# Side-chain choices in a minibinder for ribonuclease VapC

The target is ribonuclease VapC from Halobacteria.

Target sequence: MILDSSYVFDLMDGERTAIDRGRELTDSGEVQWLPTPVVAEVYYGVTHTASEEERRQVQNALLGYPRVDVDEEIARTASRLLADADRDAGENSGVETNDAYIGAVAAILDEPVLTANPGDFETLGVPVGTY

Starting binder sequence: MSKLKQKAYFEFNIYMFAADMYEFTGKEKYKEIMDEAYDEFMDALDELEEKGMLDSFMEALIKVVETGDADATLDILN

In silico complex, binder last:
């Protein structure tokens, strides 16, 4: 399972469905992968507020998840997914670059994306998990 | 990769995060999450002890807590 930023934010907000879903995945033995583009999105908010307490809280929330760095294969896959989505839309698909990187991680690892916002990943042609 | 180590580590991280959020915010939803994670963590530790894995798991966990090093997460999962 590939974790999207929306899932991480809901987890940090103490949303019961996010907590329960993460526990279900853990109990089934599924690895919960954290793409480094998601790390960037989550830490952006904390860096903006400059709060040491909030920084520690983010660090604690993210510490439990193995990372996936964006290598060249993932970067090229993200470009293909986004370009294909834009071509299929006949213009800009509206998919953000970070979502394309997250979708590429999912495509390379052959894993769905766990997200509250399935539309963008579906537009990329990437399977989604709900919570 | 040990499902039991992964379970213990997951519940530990949920506990630590929820306990800190409860202390910081006072919101009862975090207390509920914290208490649940504690129970799940302790159950997982009991199973690790039965398998003779508790000391090695606790040593790795303490190192992660002291350093804040996400790369140590992979060491616990193995």
């Amino acid at each position: 399972m590939i974790l999207d930023s929306s899932y991480v934010f809901d987890l940090m907000d103490g949303e019961r469905t996010a907590i329960d879903r993460g526990r279900e995945l853990t109990d089934s033995g599924e690895v919960q992968w954290l793409p480094t583009p998601v790390v960037a999105e989550v830490y952006y908010g904390v860096t903006h507020t400059a709060s040491e307490e909030e920084r520690r809280q983010v660090q604690n929330a993210l510490l439990g998840y193995p990372r996936v760095d964006v290598d060249e294969e993932i970067a090229r896959t993200a470009s293909r997914l986004l370009a294909d989505a834009d071509r299929d839309a006949g213009e800009n698909s509206g998919v953000e670059t970070n979502d394309a990187y997250i979708g590429a991680v999912a495509a390379i690892l052959d894993e769905p994306v766990l997200t509250a916002n399935p539309g963008d990943f579906e537009t990329l042609g990437v399977p989604v998990g709900t919570y | 990769m040990s499902k039991l180590k992964q379970k213990a580590y997951f519940e530990f991280n949920i506990y630590m995060f929820a306990a800190d959020m409860y202390e910081f915010t006072g919101k009862e939803k975090y207390k509920e999450i914290m208490d649940e994670a504690y129970d799940e963590f302790m159950d997982a530790l009991d199973e690790l002890e039965e398998k003779g894995m508790l000391d090695s798991f606790m040593e790795a966990l303490i190192k992660v807590v002291e350093t804040g090093d996400a790369d140590a997460t992979l060491d616990i999962l193995n």

Every structure and binding effect described here comes from computation, and none has been measured.

## Contacts from helices 1 and 4 of the binder

Trial 1 makes the replacement F17->Y in helix 1, and predicted binding is essentially unchanged. The binder's F17 lies against target M12, Q57 and A61. Tyrosine keeps these contacts and adds a hydrogen bond to the backbone of M12. The hydroxyl may only recover what it costs to take it out of water. The starting binder remains the parent sequence, the best so far, against which each trial is judged.

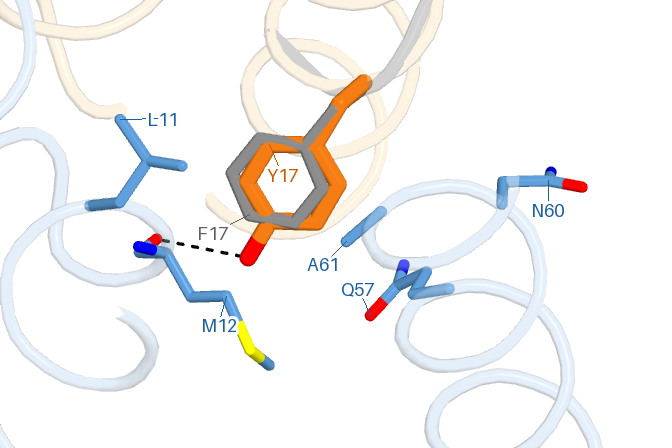
F17->Y beside target L11, M12, Q57, N60 and A61, with the old side chain in gray, the new one in orange and target residues in blue. Dashes in these pictures mark polar contacts in a single prediction; some don't hold up in repeat predictions, and the text doesn't count them.

Trial 2, L74->Y in helix 4, has a neutral predicted effect. Leucine rests on target P66, whereas tyrosine finds no lasting partner on the target. This nonpolar contact appears to contribute little, and the parent keeps L74.

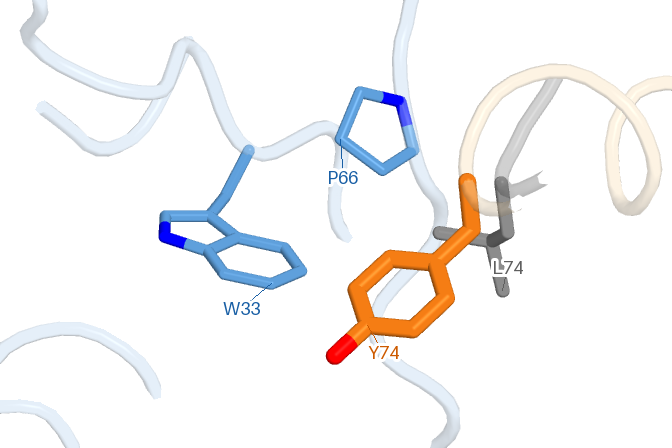
L74->Y with target W33 and P66.

## Around target R23 and L63

Trial 3 introduces K7->F in helix 1 and gives a poorer predicted binder. Lysine touches target T26 and forms a salt bridge with D27, though it also sits near the like-charged R23. Phenylalanine lies against R23 and D27 but cannot pair with a charge. The salt bridge probably matters more than relief from the repulsion, and new contacts from binder A70 and D71 do not make up the difference.

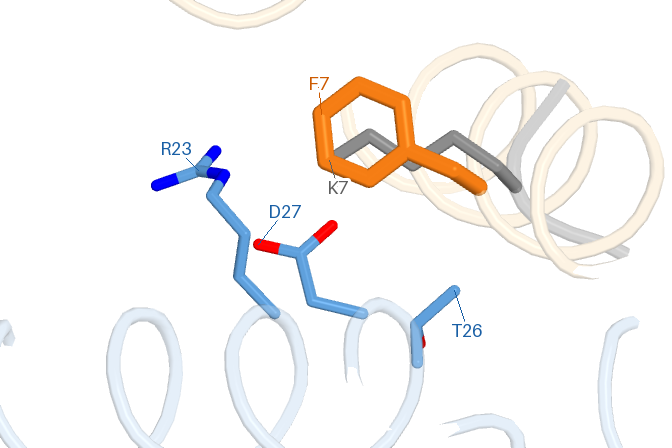
K7->F with target R23, T26 and D27.

In trial 4, V64->L in helix 3 leaves the prediction about level. Both side chains touch target L63. Binder N13 trades its contact with target G64 for hydrogen bonds to the backbone of A61 and L63, without net benefit, so V64 stays.

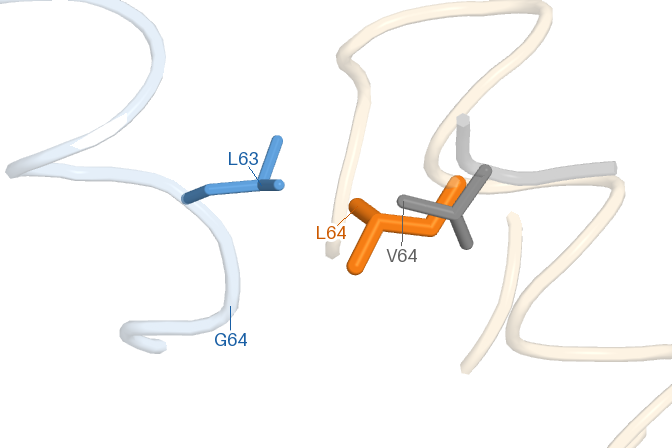
V64->L with target L63 and G64.

Trial 5 tests E36->L in helix 2, with no appreciable predicted effect. Glutamate forms salt bridges with target R16 and R23, while leucine only grazes R23. Ion pairs exposed to water can be worth little, which may be the case here. The parent retains E36.

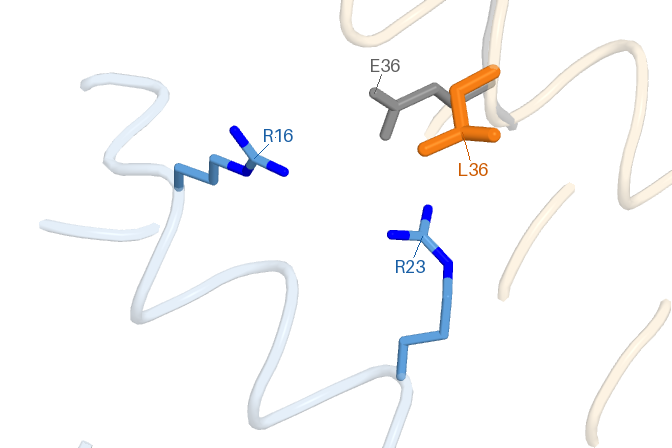
E36->L with target R16 and R23.

For trial 6, E11->R in helix 1, the result is a predicted loss. Glutamate pairs with target R23, and arginine puts a positive charge beside it instead. The new arginine reaches target D27, but binder K7 loses its own bridge to that residue. Although binder E40 now pairs with R23, the original arrangement of charges seems to suit this patch better.

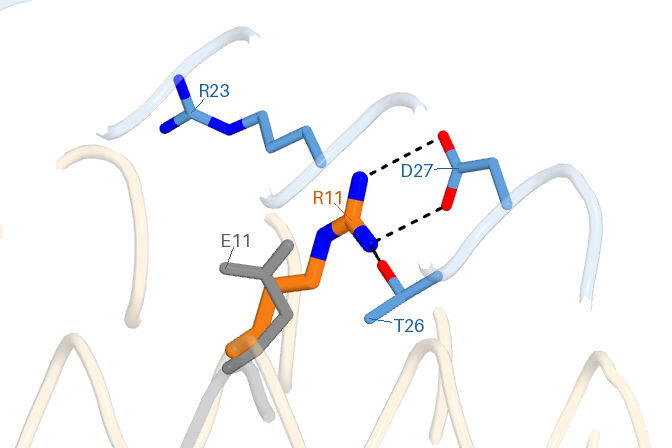
E11->R with target R23, T26 and D27.

## Along helix 1 of the binder

Trial 7 makes the replacement F24->W, and the predicted effect is negative. Either ring lies against target E53, and binder L77 gains a contact with target V31. These contacts do not explain the loss, though the larger ring may be harder to accommodate.

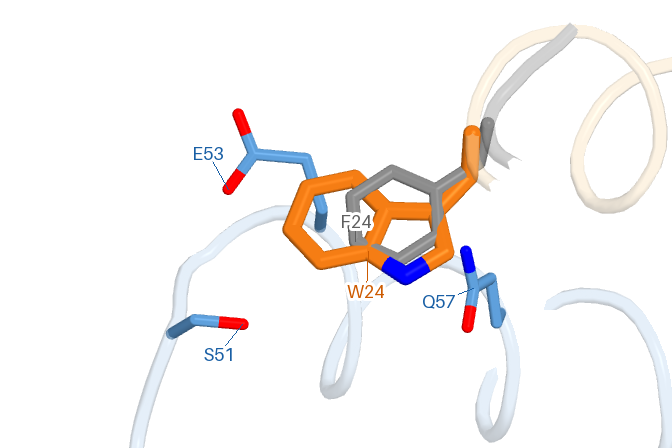
F24->W with target S51, E53 and Q57.

With I14->Q, trial 8 yields a poorer predicted binder. Both residues make only glancing contact with target L11 and I19, and binder N13 loses its contact with target G64. A polar amide may be poorly suited to these nonpolar neighbors, or isoleucine may help support the binder's own fold.

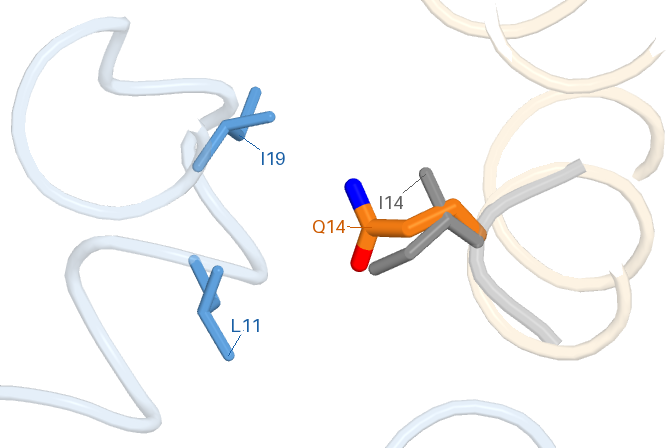
I14->Q with target L11 and I19.

Trial 9, Q6->R, yields a better predicted binder. Glutamine hydrogen-bonds to the backbone of target E30, and arginine bonds to the backbone of G29 in the same loop. Binder K3 meanwhile loses contact with target S28. Arginine's long reach may suit the loop backbone, and its charge may complement nearby acidic residues, although no new salt bridge appears. The design with R6 becomes the parent sequence.

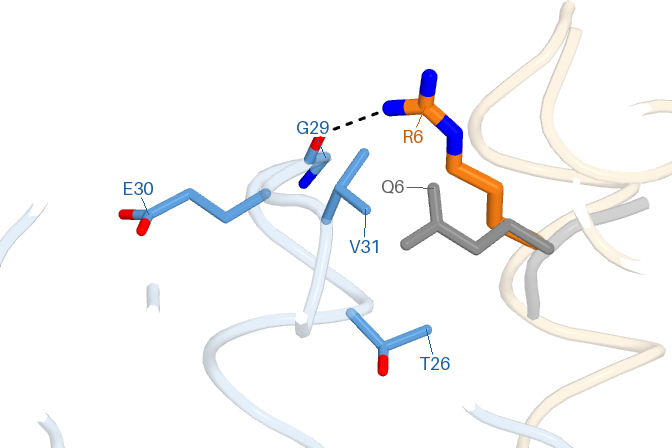
Q6->R with target T26, G29, E30 and V31.

In trial 10, F24->Y makes no real difference to predicted binding. In the new parent, F24 touches target E53, E54 and Q57. Tyrosine keeps E53 and Q57, and binder Y30 picks up target G14. The site seems to accept a hydroxyl more readily than the bulk of tryptophan. F24 stays.

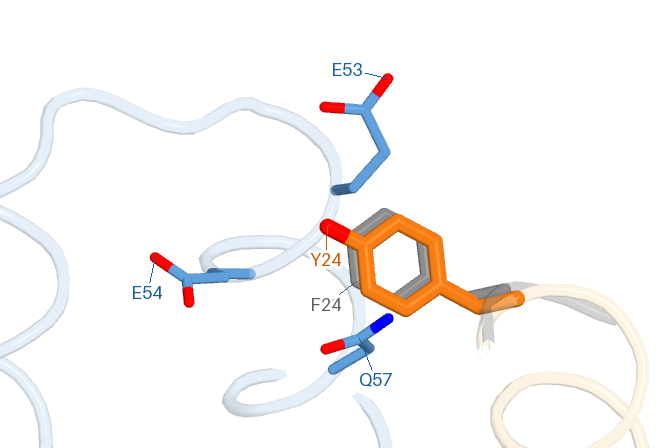
F24->Y with target E53, E54 and Q57.

Trial 11 tries F17->I and brings a predicted loss. Isoleucine keeps target M12 and A61 but touches L11 in place of Q57. Elsewhere some contacts form, while binder Y30 loses its hydrogen bond to the backbone of target M12 and binder K7 loses its salt bridge. Since tyrosine is tolerated here, the likely requirement is a flat ring long enough to span from M12 to Q57.

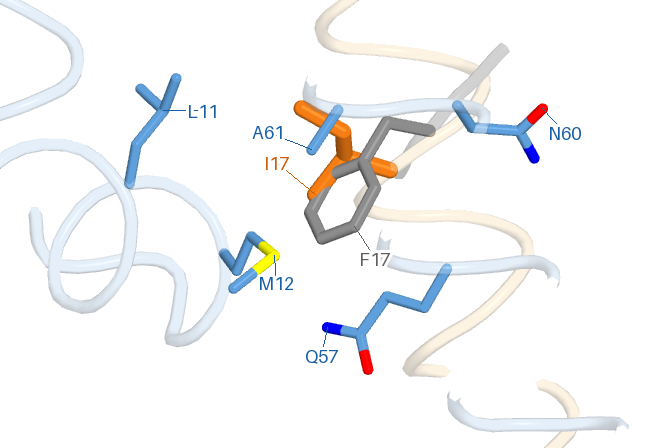
F17->I with target L11, M12, Q57, N60 and A61.

The replacement in trial 12 is Y9->F, and the predicted effect is negligible. Both rings rest on target G64, where the absence of a side chain leaves the backbone accessible. The hydroxyl appears dispensable, but with nothing gained the parent keeps Y9.

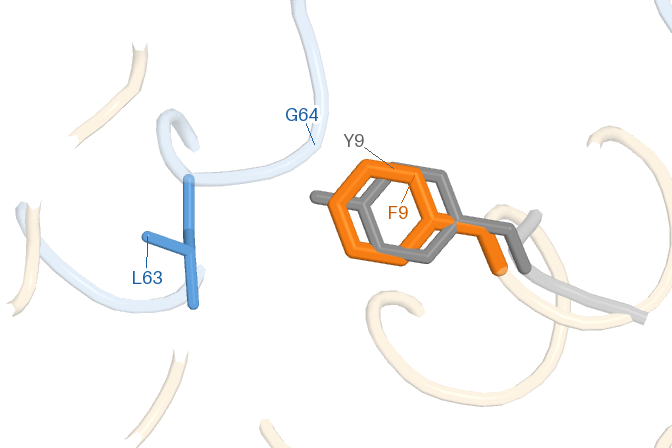
Y9->F with target L63 and G64.

## The target surface around D13 and D27

Trial 13 introduces K29->Y in helix 2, and the predicted effect is negative. Lysine hydrogen-bonds to the backbone of target D13. Tyrosine gives up that bond and lies against G14. A flexible, positively charged donor probably suits this acidic spot better than a ring does.

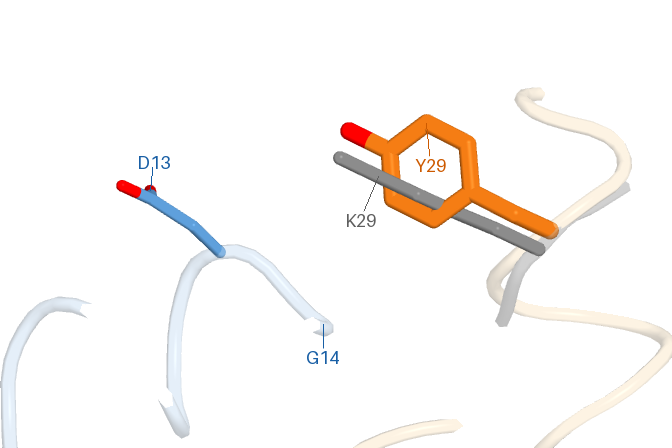
K29->Y with target D13 and G14.

Trial 14 repeats K7->F in helix 1, now alongside R6, and the outcome is a predicted loss. The salt bridge to target D27 disappears, and the ring only brushes R23, T26 and D27. A new hydrogen bond from binder K3 to the backbone of D27 does not compensate. The same result in both backgrounds strengthens the case for lysine.

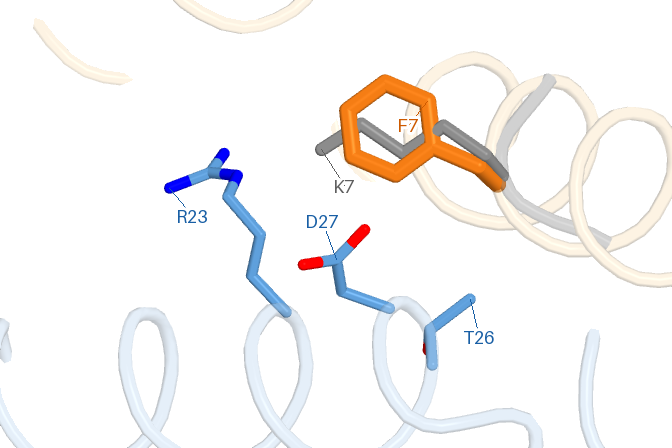
K7->F in the binder carrying R6, with target R23, T26 and D27.

## The faces of helix 1 that meet target R56, G64 and T26

In trial 15, D20->W leaves predicted binding about where it was. Aspartate forms a salt bridge with target R56, whereas tryptophan lies against E53 and the binder shifts on the target. Binder Y9, F10 and N13 gain contacts with target N60, L11 and A61, respectively, while F10, M21 and F24 lose theirs with T26, Q57 and E53. The gains and losses appear to cancel, so this says little about the salt bridge alone. D20 is retained.

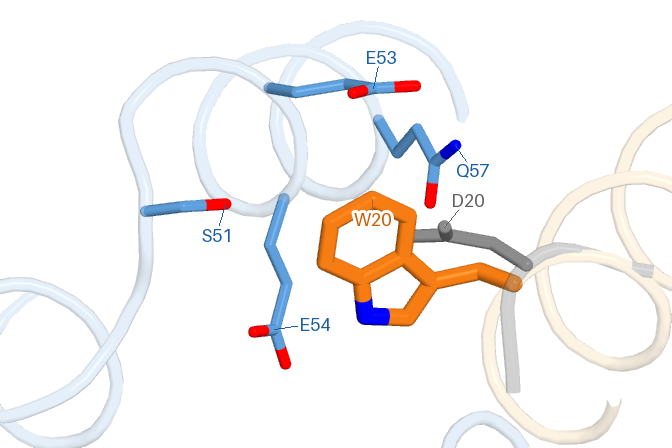
D20->W with target S51, E53, E54 and Q57, the old binder being laid onto the new pose.

Trial 16, Y9->S, produces a poorer predicted binder. Tyrosine covers target G64, which the short serine scarcely reaches. Added contacts from binder K3 and R6 do not offset the change. Together with the neutral result for phenylalanine, this suggests that the ring is the useful part of Y9.

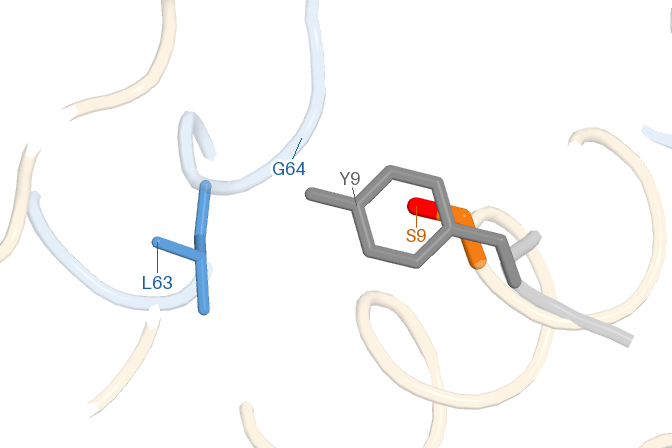
Y9->S with target L63 and G64.

Trial 17, F10->Y, produces a predicted gain. Phenylalanine lies against target G22, R23 and T26. Tyrosine keeps G22 and T26 and contacts Y65 in place of R23. Smaller adjustments follow, including a hydrogen bond from binder K3 to the backbone of target D27. The longer side chain may bridge the target's helix and the loop bearing Y65 more fully, though no hydrogen bond from its hydroxyl is seen. Y10 is carried forward.

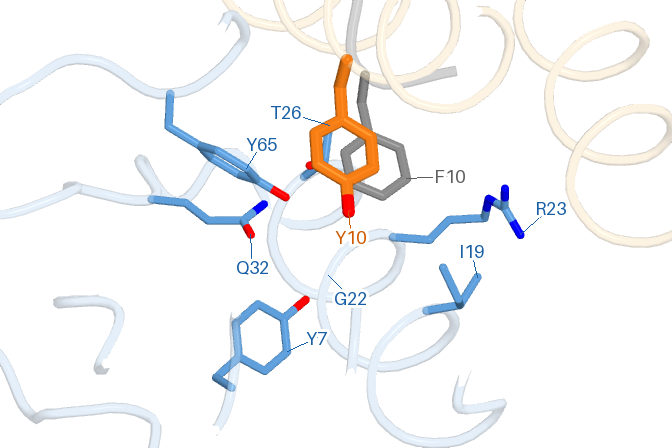
F10->Y with target Y7, I19, G22, R23, T26, Q32 and Y65.

## What the target wants from a binder

The best design combines Q6->R and F10->Y. It is a far better predicted binder than the starting design, and its interface is modelled with confidence.

Final binder sequence: MSKLKRKAYYEFNIYMFAADMYEFTGKEKYKEIMDEAYDEFMDALDELEEKGMLDSFMEALIKVVETGDADATLDILN

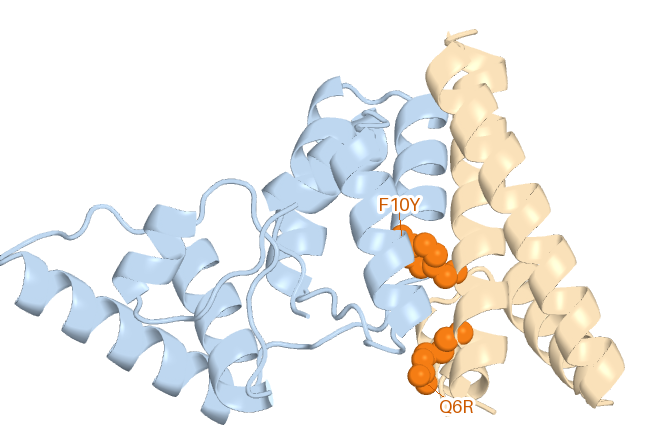
The whole final complex, with the target in pale blue, the binder in pale orange and the side chains that differ from the start as orange spheres.

The predictions favor an interface carried mainly by helix 1 of the binder, with a row of aromatic side chains. Position 10 prefers tyrosine to phenylalanine, set against target G22, T26 and Y65. Phenylalanine and tyrosine serve about equally at position 9 over target G64, at position 17 across target M12, Q57 and A61, and at position 24 beside target E53.

Around these rings, the predictions favor well-placed charged residues. Binder R6 reaches the backbone of target G29, K7 pairs with target D27, E11 pairs with target R23, and K29 in helix 2 bonds to the backbone of target D13. Positions 20, 36, 64 and 74 tolerate the replacement tried at each, without a predicted gain.

The changes to avoid, on these predictions, are removing the ring at 9 or 17, enlarging 24 to tryptophan, turning I14 into glutamine, reversing the charge at 11, and trading the lysines at 7 or 29 for aromatic residues.